Nanobody designs against a globin domain-containing protein

The target is a globin domain-containing protein from Rhodobacterales.

Target sequence: MTDPIATIRRTWALAAAAPEDTARVFYSTLFRVNPESQALFRNDLDAQGDKLMETLGFIVDNLENEEALMVAARDLAIRHVAYGVKAEDYDSVGFALIATLETLLGSEFDAEARATWIEVYGTLSKAMIEAAYPA

Starting nanobody sequence: QVQLVESGGGLVQAGGSLRLSCAASGRTDNLNSMGWFRQAPGKEREFVAVVYLIFSLTDYAHSVKGRFTISRDNAKNTVYLQMNSLKPEDTAVYYCAVRDFTRTFTFKTYWGQGTQVTVSS

This is the structural model for those sequences.
Amino acid sequence: MTDPIATIRRTWALAAAAPEDTARVFYSTLFRVNPESQALFRNDLDAQGDKLMETLGFIVDNLENEEALMVAARDLAIRHVAYGVKAEDYDSVGFALIATLETLLGSEFDAEARATWIEVYGTLSKAMIEAAYPA
Amino acid sequence: QVQLVESGGGLVQAGGSLRLSCAASGRTDNLNSMGWFRQAPGKEREFVAVVYLIFSLTDYAHSVKGRFTISRDNAKNTVYLQMNSLKPEDTAVYYCAVRDFTRTFTFKTYWGQGTQVTVSS
């Protein structure tokens, strides 16, 4: 098994080399798979693209620092409740993220990278959902 | 820590079907994926199918896509592999696998003891 953090960082570096394209493909994909989500983003499109890339970069840079990462992820999730983000929207975001990496990276996004990104996102989204929508 | 029990293997003629089951027990609250691998005599263990428990996404090896379907029981940590249109090349020991993804972003993979599937011509 290859190092998961190294895999994430290698593939993220390729996507982050084209940050405007990455954000554009992400939102295009997200709105195609979840058209209702457009209402959450139309007022702040340019700023949201920059924020997306910044947030993903922070996550990738801090994968070894679980405490800082989980605090930041939970704070982000709680703030998004006020914007109207629902727990089920996290699946659409995950699908869009994975599809974006596949589109931009082609063969550089191999089966191991795909599995790793899915599982890392799953862990983070579970923590975010639990923080924002406690039972 | 996680125990896996496979069932459903056996002998079947080419073109037939089998359904494998794998029940996970023990510490199952942090599982991220459940899946199937197989190993034919003299070959390396190969990926067959996976379901990601957090997203409900599935992936398949090219050689089984369209013939095999992985699914899970919504209420349990049980995964199934429906194998249709079986071929002699599908003969192998099938291993259930689960991946436990810790909050430190490391993986631990747990394996079952395997169940034999034999497809005769």

All structures and binding outcomes described here are computed predictions, not measurements.

Carrying p.Phe101Leu/p.Phe107Asn, the binder is predicted to bind worse than its parent, the starting nanobody. In CDR3, Phe101 rests on target Glu119 and Val120, and Phe107 covers target Met1, Pro4, Thr116 and Glu119. The mutant cannot be placed reliably, so lost aromatic packing is only a plausible cause.

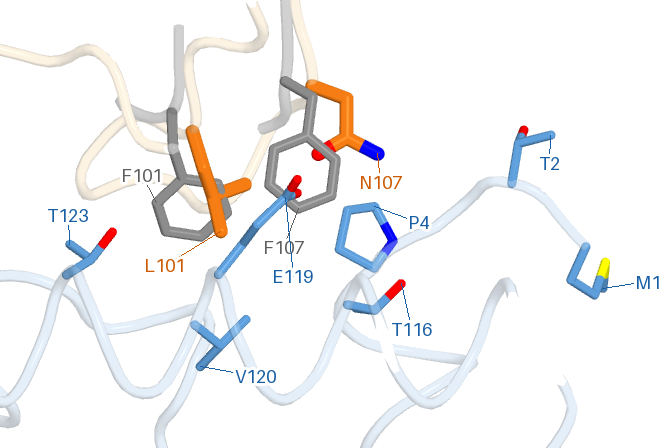
The p.Phe101Leu/p.Phe107Asn sites, with old side chains in gray, new ones in orange, and target residues including Pro4, Thr116, Glu119 and Val120 in blue. Dashes in these pictures mark polar contacts in a single prediction; a bond that most other predictions lack is treated as absent in the text.

Owing to p.Asp59Glu/p.Phe107Leu, the modelled complex weakens. The parent's Asp59 forms a salt bridge with target Arg114. Glutamate keeps the charge but lengthens the side chain, while leucine removes the ring at binder position 107. With no dependable structure, either could be responsible.

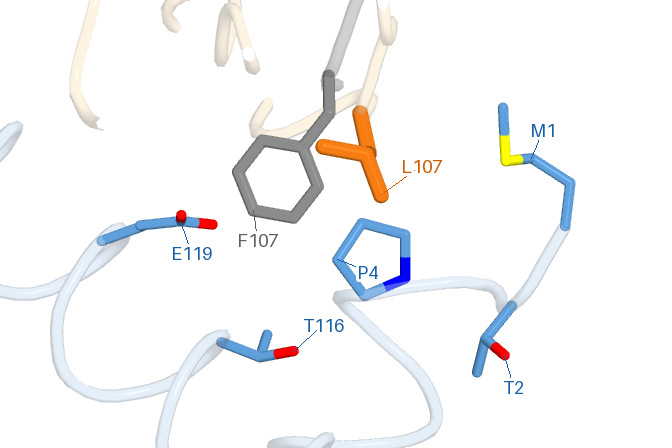
Binder p.Phe107Leu beside target Met1, Pro4, Thr116 and Glu119.

When placed in the parent, p.Phe55Leu/p.Phe101Met shifts predicted binding favorably. In CDR2, Leu55 keeps the old contacts with target Ile118 and Tyr121 and adds Asp91 and Gly94. Binder Met101 retains target Glu119 and Val120 and reaches Pro4. Either may fit the surface better, and this design becomes the parent.

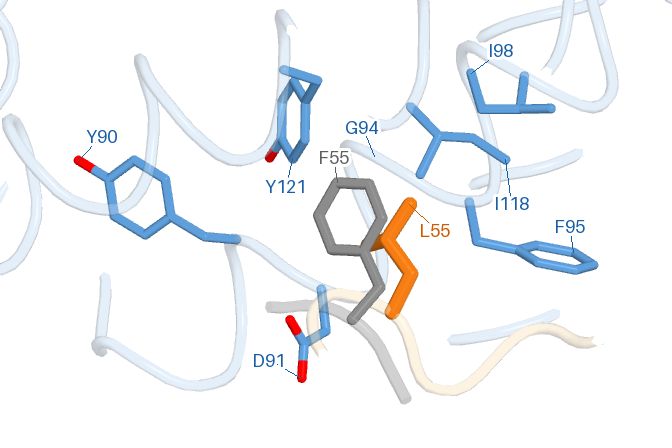
Binder p.Phe55Leu among target Asp91, Gly94, Ile118 and Tyr121.

With p.Asp100Ser/p.Thr104Gly, the binder is expected to bind better than the parent. Its position 100 makes no lasting contact before or after. Binder Thr104 only grazes target Ile5 and Glu66, whereas Gly104 hydrogen-bonds to Glu66 through its backbone, perhaps because glycine lets CDR3 settle closer. Neighboring Phe105 gains target Glu66 and Met70 but loses Thr123. Both mutations are carried forward.

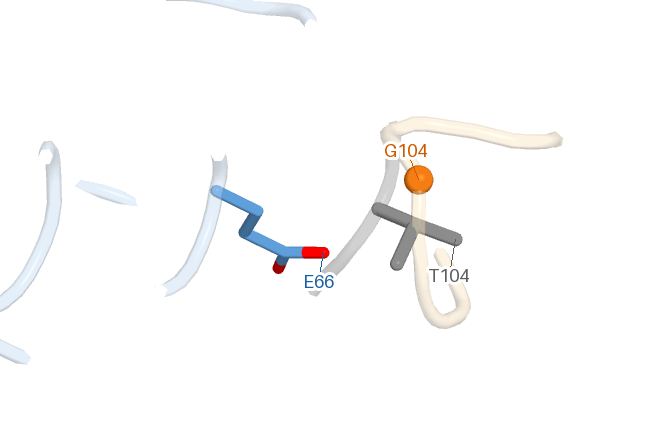
Binder p.Thr104Gly next to target Glu66.

As a result of p.Leu57Lys/p.Phe105Leu, the predicted complex weakens greatly. In the parent, Leu57 lies against target Phe95 and Ile118, and Phe105 sits among target Leu63, Glu66, Leu69, Met70 and Val120. Adding charge at one largely hydrophobic patch and reducing bulk at another could both hurt, though the mutant's placement is uncertain.

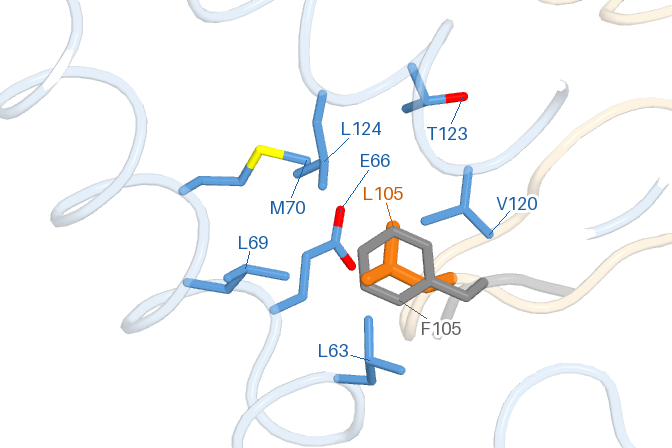
Binder p.Phe105Leu among target Leu63, Leu69, Met70 and Val120.

Introduced into the parent, p.Arg99Gly/p.Gly104Arg shifts computed binding sharply for the worse. Binder Arg99 pairs with target Glu119, and glycine leaves no steady contact there. Binder Arg104 trades the backbone hydrogen bond to target Glu66 for a salt bridge, which apparently cannot make up for the losses.

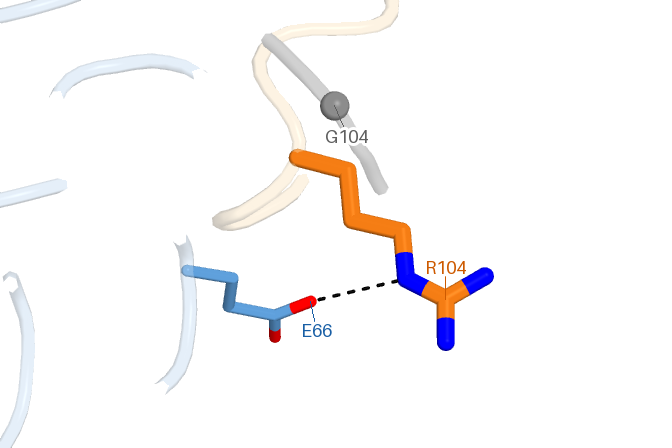
Binder p.Gly104Arg next to target Glu66.

Carrying p.Gly104Ser/p.Phe105Leu, the binder is predicted to bind worse than the parent. Its Ser104 merely brushes target Glu66, without the backbone bond, and its Leu105 keeps only target Leu63 and Val120. New contacts from binder Arg103, including a salt bridge to target Glu130, do not appear to compensate.

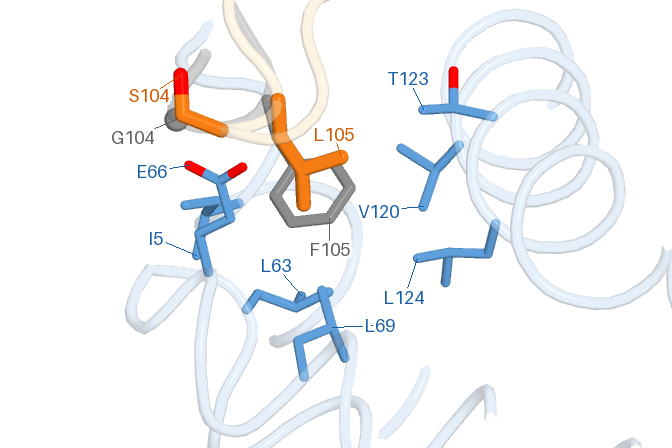
Binder p.Gly104Ser/p.Phe105Leu near target Leu63, Glu66, Leu69 and Val120.

Owing to p.Leu55Lys/p.Met101Leu, the modelled complex weakens. Binder Lys55 gives up leucine's packing and only skims target Asp91, despite their opposite charges. Binder Met101, which in this parent touches target Glu119, Val120 and Thr123, gives way to a leucine reaching only Thr123. Both losses may contribute.

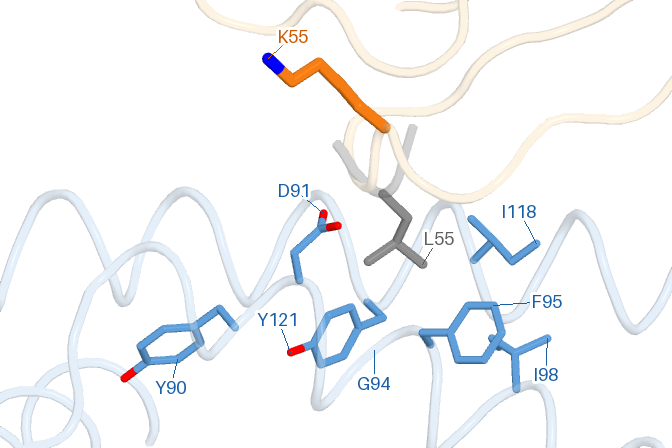
Binder p.Leu55Lys among target Asp91, Gly94, Ile118 and Tyr121.

When placed in the parent, p.Asn32Leu/p.Gly104Pro makes predicted binding much less favorable. In CDR1, Asn32 hydrogen-bonds to target Thr123 and the backbone of Glu119, whereas leucine just leans on Glu119. Binder Pro104, which has no backbone NH, touches target Glu66 without bonding to it. Nonpolar contact seems a poor substitute at one or both sites.

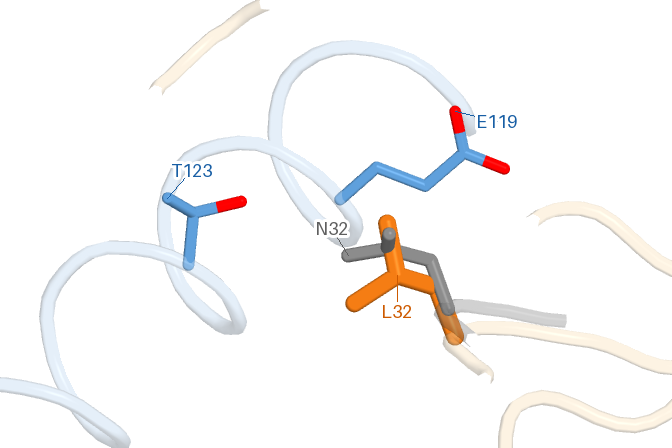
Binder p.Asn32Leu beside target Glu119 and Thr123.

With p.Arg99Ile/p.Phe107Glu, the binder is expected to bind far worse than the parent. Both original side chains contact target Glu119, and the mutations remove a positive partner while introducing a negative charge. Repulsion is a reasonable inference, but there is no reliable pose to confirm it.

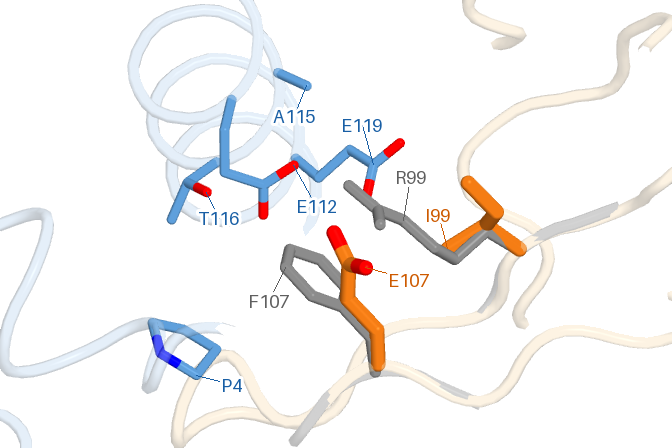
Binder p.Arg99Ile/p.Phe107Glu laid onto the parent's pose, near target Pro4, Glu112, Thr116 and Glu119.

Through p.Leu55Tyr/p.Arg103Lys, the computed complex becomes much weaker. Binder Tyr55 keeps target Asp91 and Tyr121 but loses Gly94 and Ile118, and binder Leu57 leaves target Phe95. Binder position 103 hardly meets target Glu66 either way, so the contacts point tentatively to a poor fit of the bulky tyrosine.

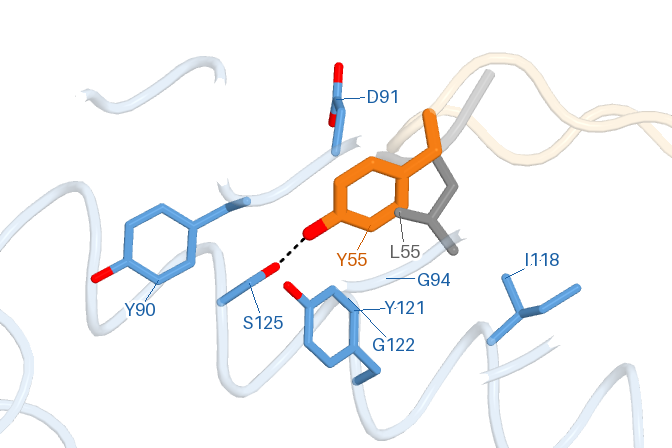
Binder p.Leu55Tyr among target Asp91, Gly94, Ile118 and Tyr121.

Introduced into the parent, p.Asn32Ala/p.Phe105Gly shifts predicted binding steeply downward. Binder Ala32 still touches target Glu119 but lacks asparagine's hydrogen bonds. Binder Gly105 only grazes target Pro4, Ile5 and Leu63, and the bond from binder Gly104 to target Glu66 disappears too. Both polar and hydrophobic anchoring probably suffer.

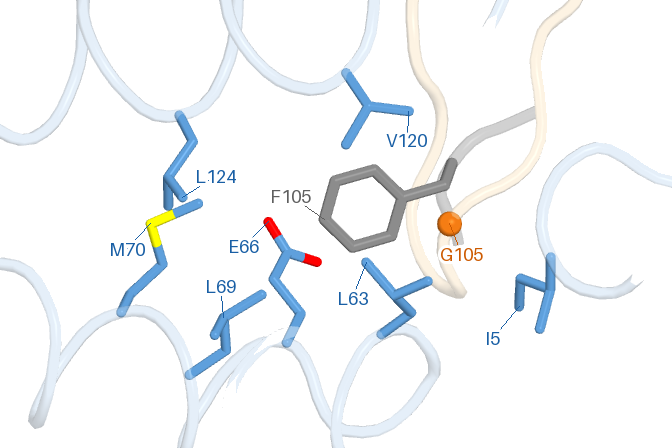
Binder p.Phe105Gly near target Ile5, Leu63, Leu69, Met70 and Val120.

Carrying p.Leu55Phe/p.Phe105Asp, the binder is predicted to bind far worse than the parent. No trustworthy structure emerges. Aspartate at binder position 105 would put an acid among hydrophobic side chains and near target Glu66, although the return to phenylalanine in CDR2 may also cost something.

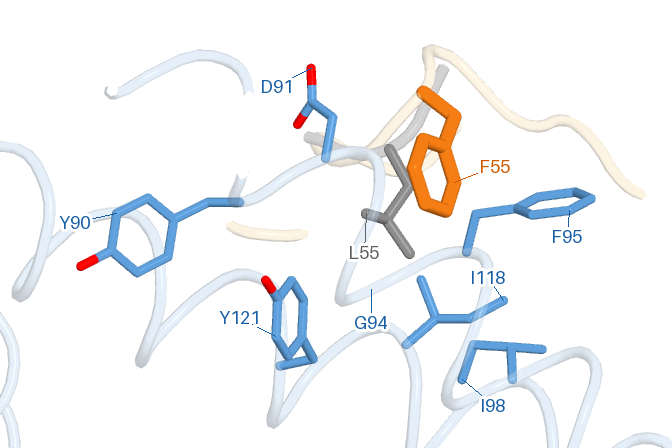
Binder p.Leu55Phe among target Asp91, Gly94, Ile118 and Tyr121.

With p.Ile54Met/p.Phe107Tyr, the modelled complex stays about as strong as before. Binder Met54 touches target Gly122 as isoleucine does. Binder Tyr107 keeps a ring against target Pro4 and Glu119 and adds hydrogen bonds to Thr116 and Glu119, while binder Leu55 loses target Ile118. Tyrosine seems tolerated, but the parent is retained.

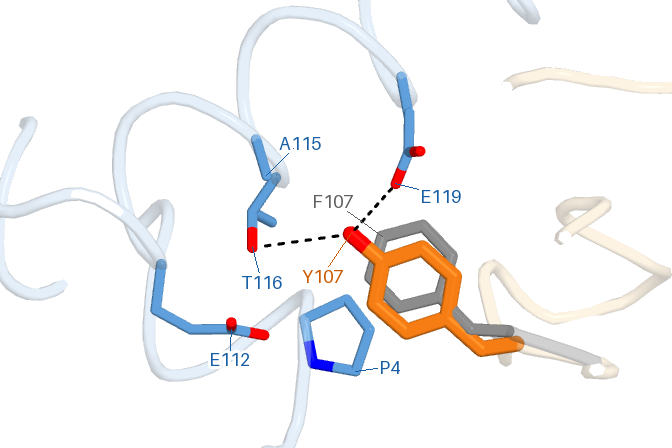
Binder p.Phe107Tyr beside target Pro4, Thr116 and Glu119.

When placed in the parent, p.Tyr52Thr/p.Arg99Lys shifts expected binding very unfavorably. In CDR2, Tyr52 spans target Ala115, Ile118 and Glu119, a surface threonine is probably too small to cover. Lysine keeps the charge of binder Arg99 but may not match its geometry at target Glu119. The mutant's position is too uncertain to check either idea.

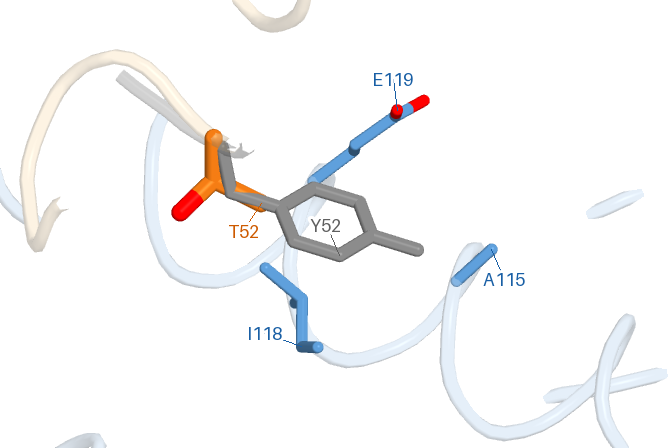
Binder p.Tyr52Thr laid onto the parent's pose, beside target Ala115, Ile118 and Glu119.

Bearing p.Ile54His/p.Thr102Tyr, the binder is predicted to bind better than the parent. Its His54 keeps target Gly122 and adds Lys126, and its Ser56 gains hydrogen bonds to target Asp91. These gains may outweigh the lost bonds from binder Asp29 and Asn30 to target Lys126, and the lost contact between binder Phe105 and target Met70. Binder position 102 has no stable contact either way, so any contribution from it is unexplained. This design becomes the parent.

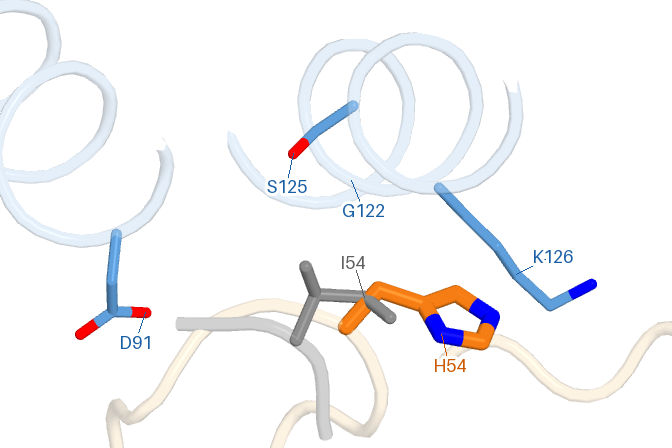
Binder p.Ile54His near target Asp91, Gly122, Ser125 and Lys126.

Owing to p.Leu55Ile/p.Phe105Leu, the computed complex weakens. Binder Ile55, branched closer to the backbone, holds target Gly94 and Tyr121 but loses Asp91 and Ile118. Binder Leu105 gains target Ile5 but gives up Glu66 and Leu69. Shape appears to matter even when hydrophobic character is conserved.

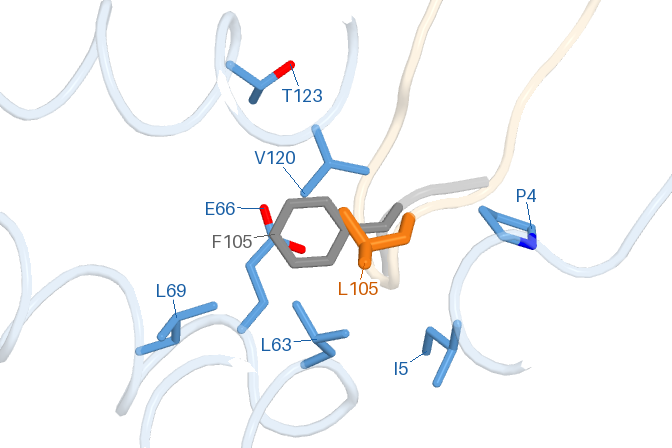
Binder p.Phe105Leu among target Ile5, Leu63, Glu66, Leu69 and Val120.

Introduced into the parent, p.Leu55Phe/p.Met101Ser makes predicted binding much poorer. Binder Phe55 meets the same target residues as leucine, but adjacent Ser56 loses its hydrogen bonds to target Asp91. Binder Ser101 leaves target Glu119 and Val120 and scarcely reaches Thr123. The parent's salt bridge from Arg99 to target Glu112 also goes, so several losses may add up.

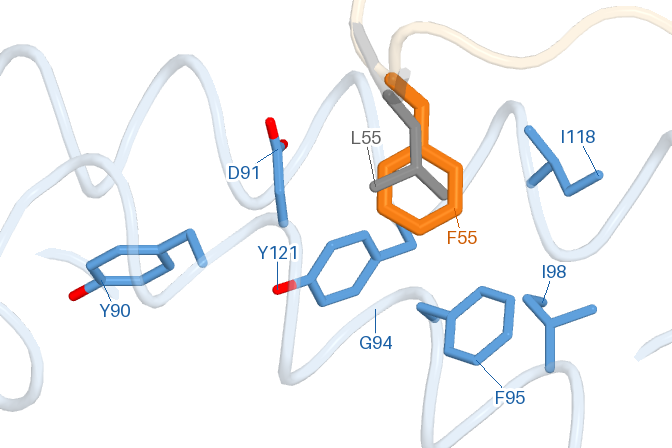
Binder p.Leu55Phe beside target Asp91, Gly94, Ile118 and Tyr121.

The best design overall carries p.Ile54His/p.Phe55Leu/p.Asp100Ser/p.Phe101Met/p.Thr102Tyr/p.Thr104Gly. It is predicted to bind far better than the starting nanobody, and its interface is modelled with confidence.

Final sequence: QVQLVESGGGLVQAGGSLRLSCAASGRTDNLNSMGWFRQAPGKEREFVAVVYLHLSLTDYAHSVKGRFTISRDNAKNTVYLQMNSLKPEDTAVYYCAVRSMYRGFTFKTYWGQGTQVTVSS

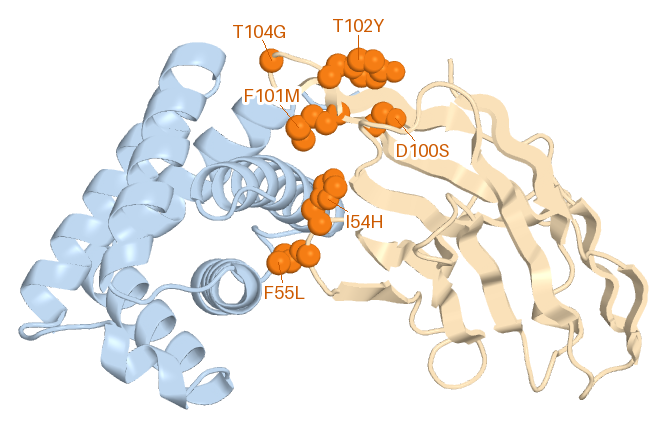
The whole final complex, with the target in pale blue, the binder in pale orange and the side chains that differ from the start as orange spheres.

The predictions favor a binder that surrounds target Glu119 and packs along its helix, although every mutation comes in a pair, so preferences at single positions are inferences. On the binder, Arg99 pairs with target Glu112 and Glu119, Ser33 hydrogen-bonds to target Glu119, Asn32 to target Thr123, and Asp59 pairs with target Arg114. Aromatic rings are favored at binder Tyr52 along the helix, at Phe105 against target Leu63, Leu69 and Val120, and at position 107, where phenylalanine or tyrosine lies on target Pro4.

Around that core, the predictions favor binder Leu55 and Leu57 near target Ile118, a long, flexible Met101 over target Val120, and Gly104 for its backbone bond to target Glu66. Binder His54, introduced with Tyr102, accompanies hydrogen bonds from Ser56 to target Asp91. The predictions disfavor designs that replace binder Arg99 or Asn32, remove the rings at 52, 105 or 107, put charge at 55 or 57, use a ring or isoleucine at 55, shorten Met101, or add a side chain at 104.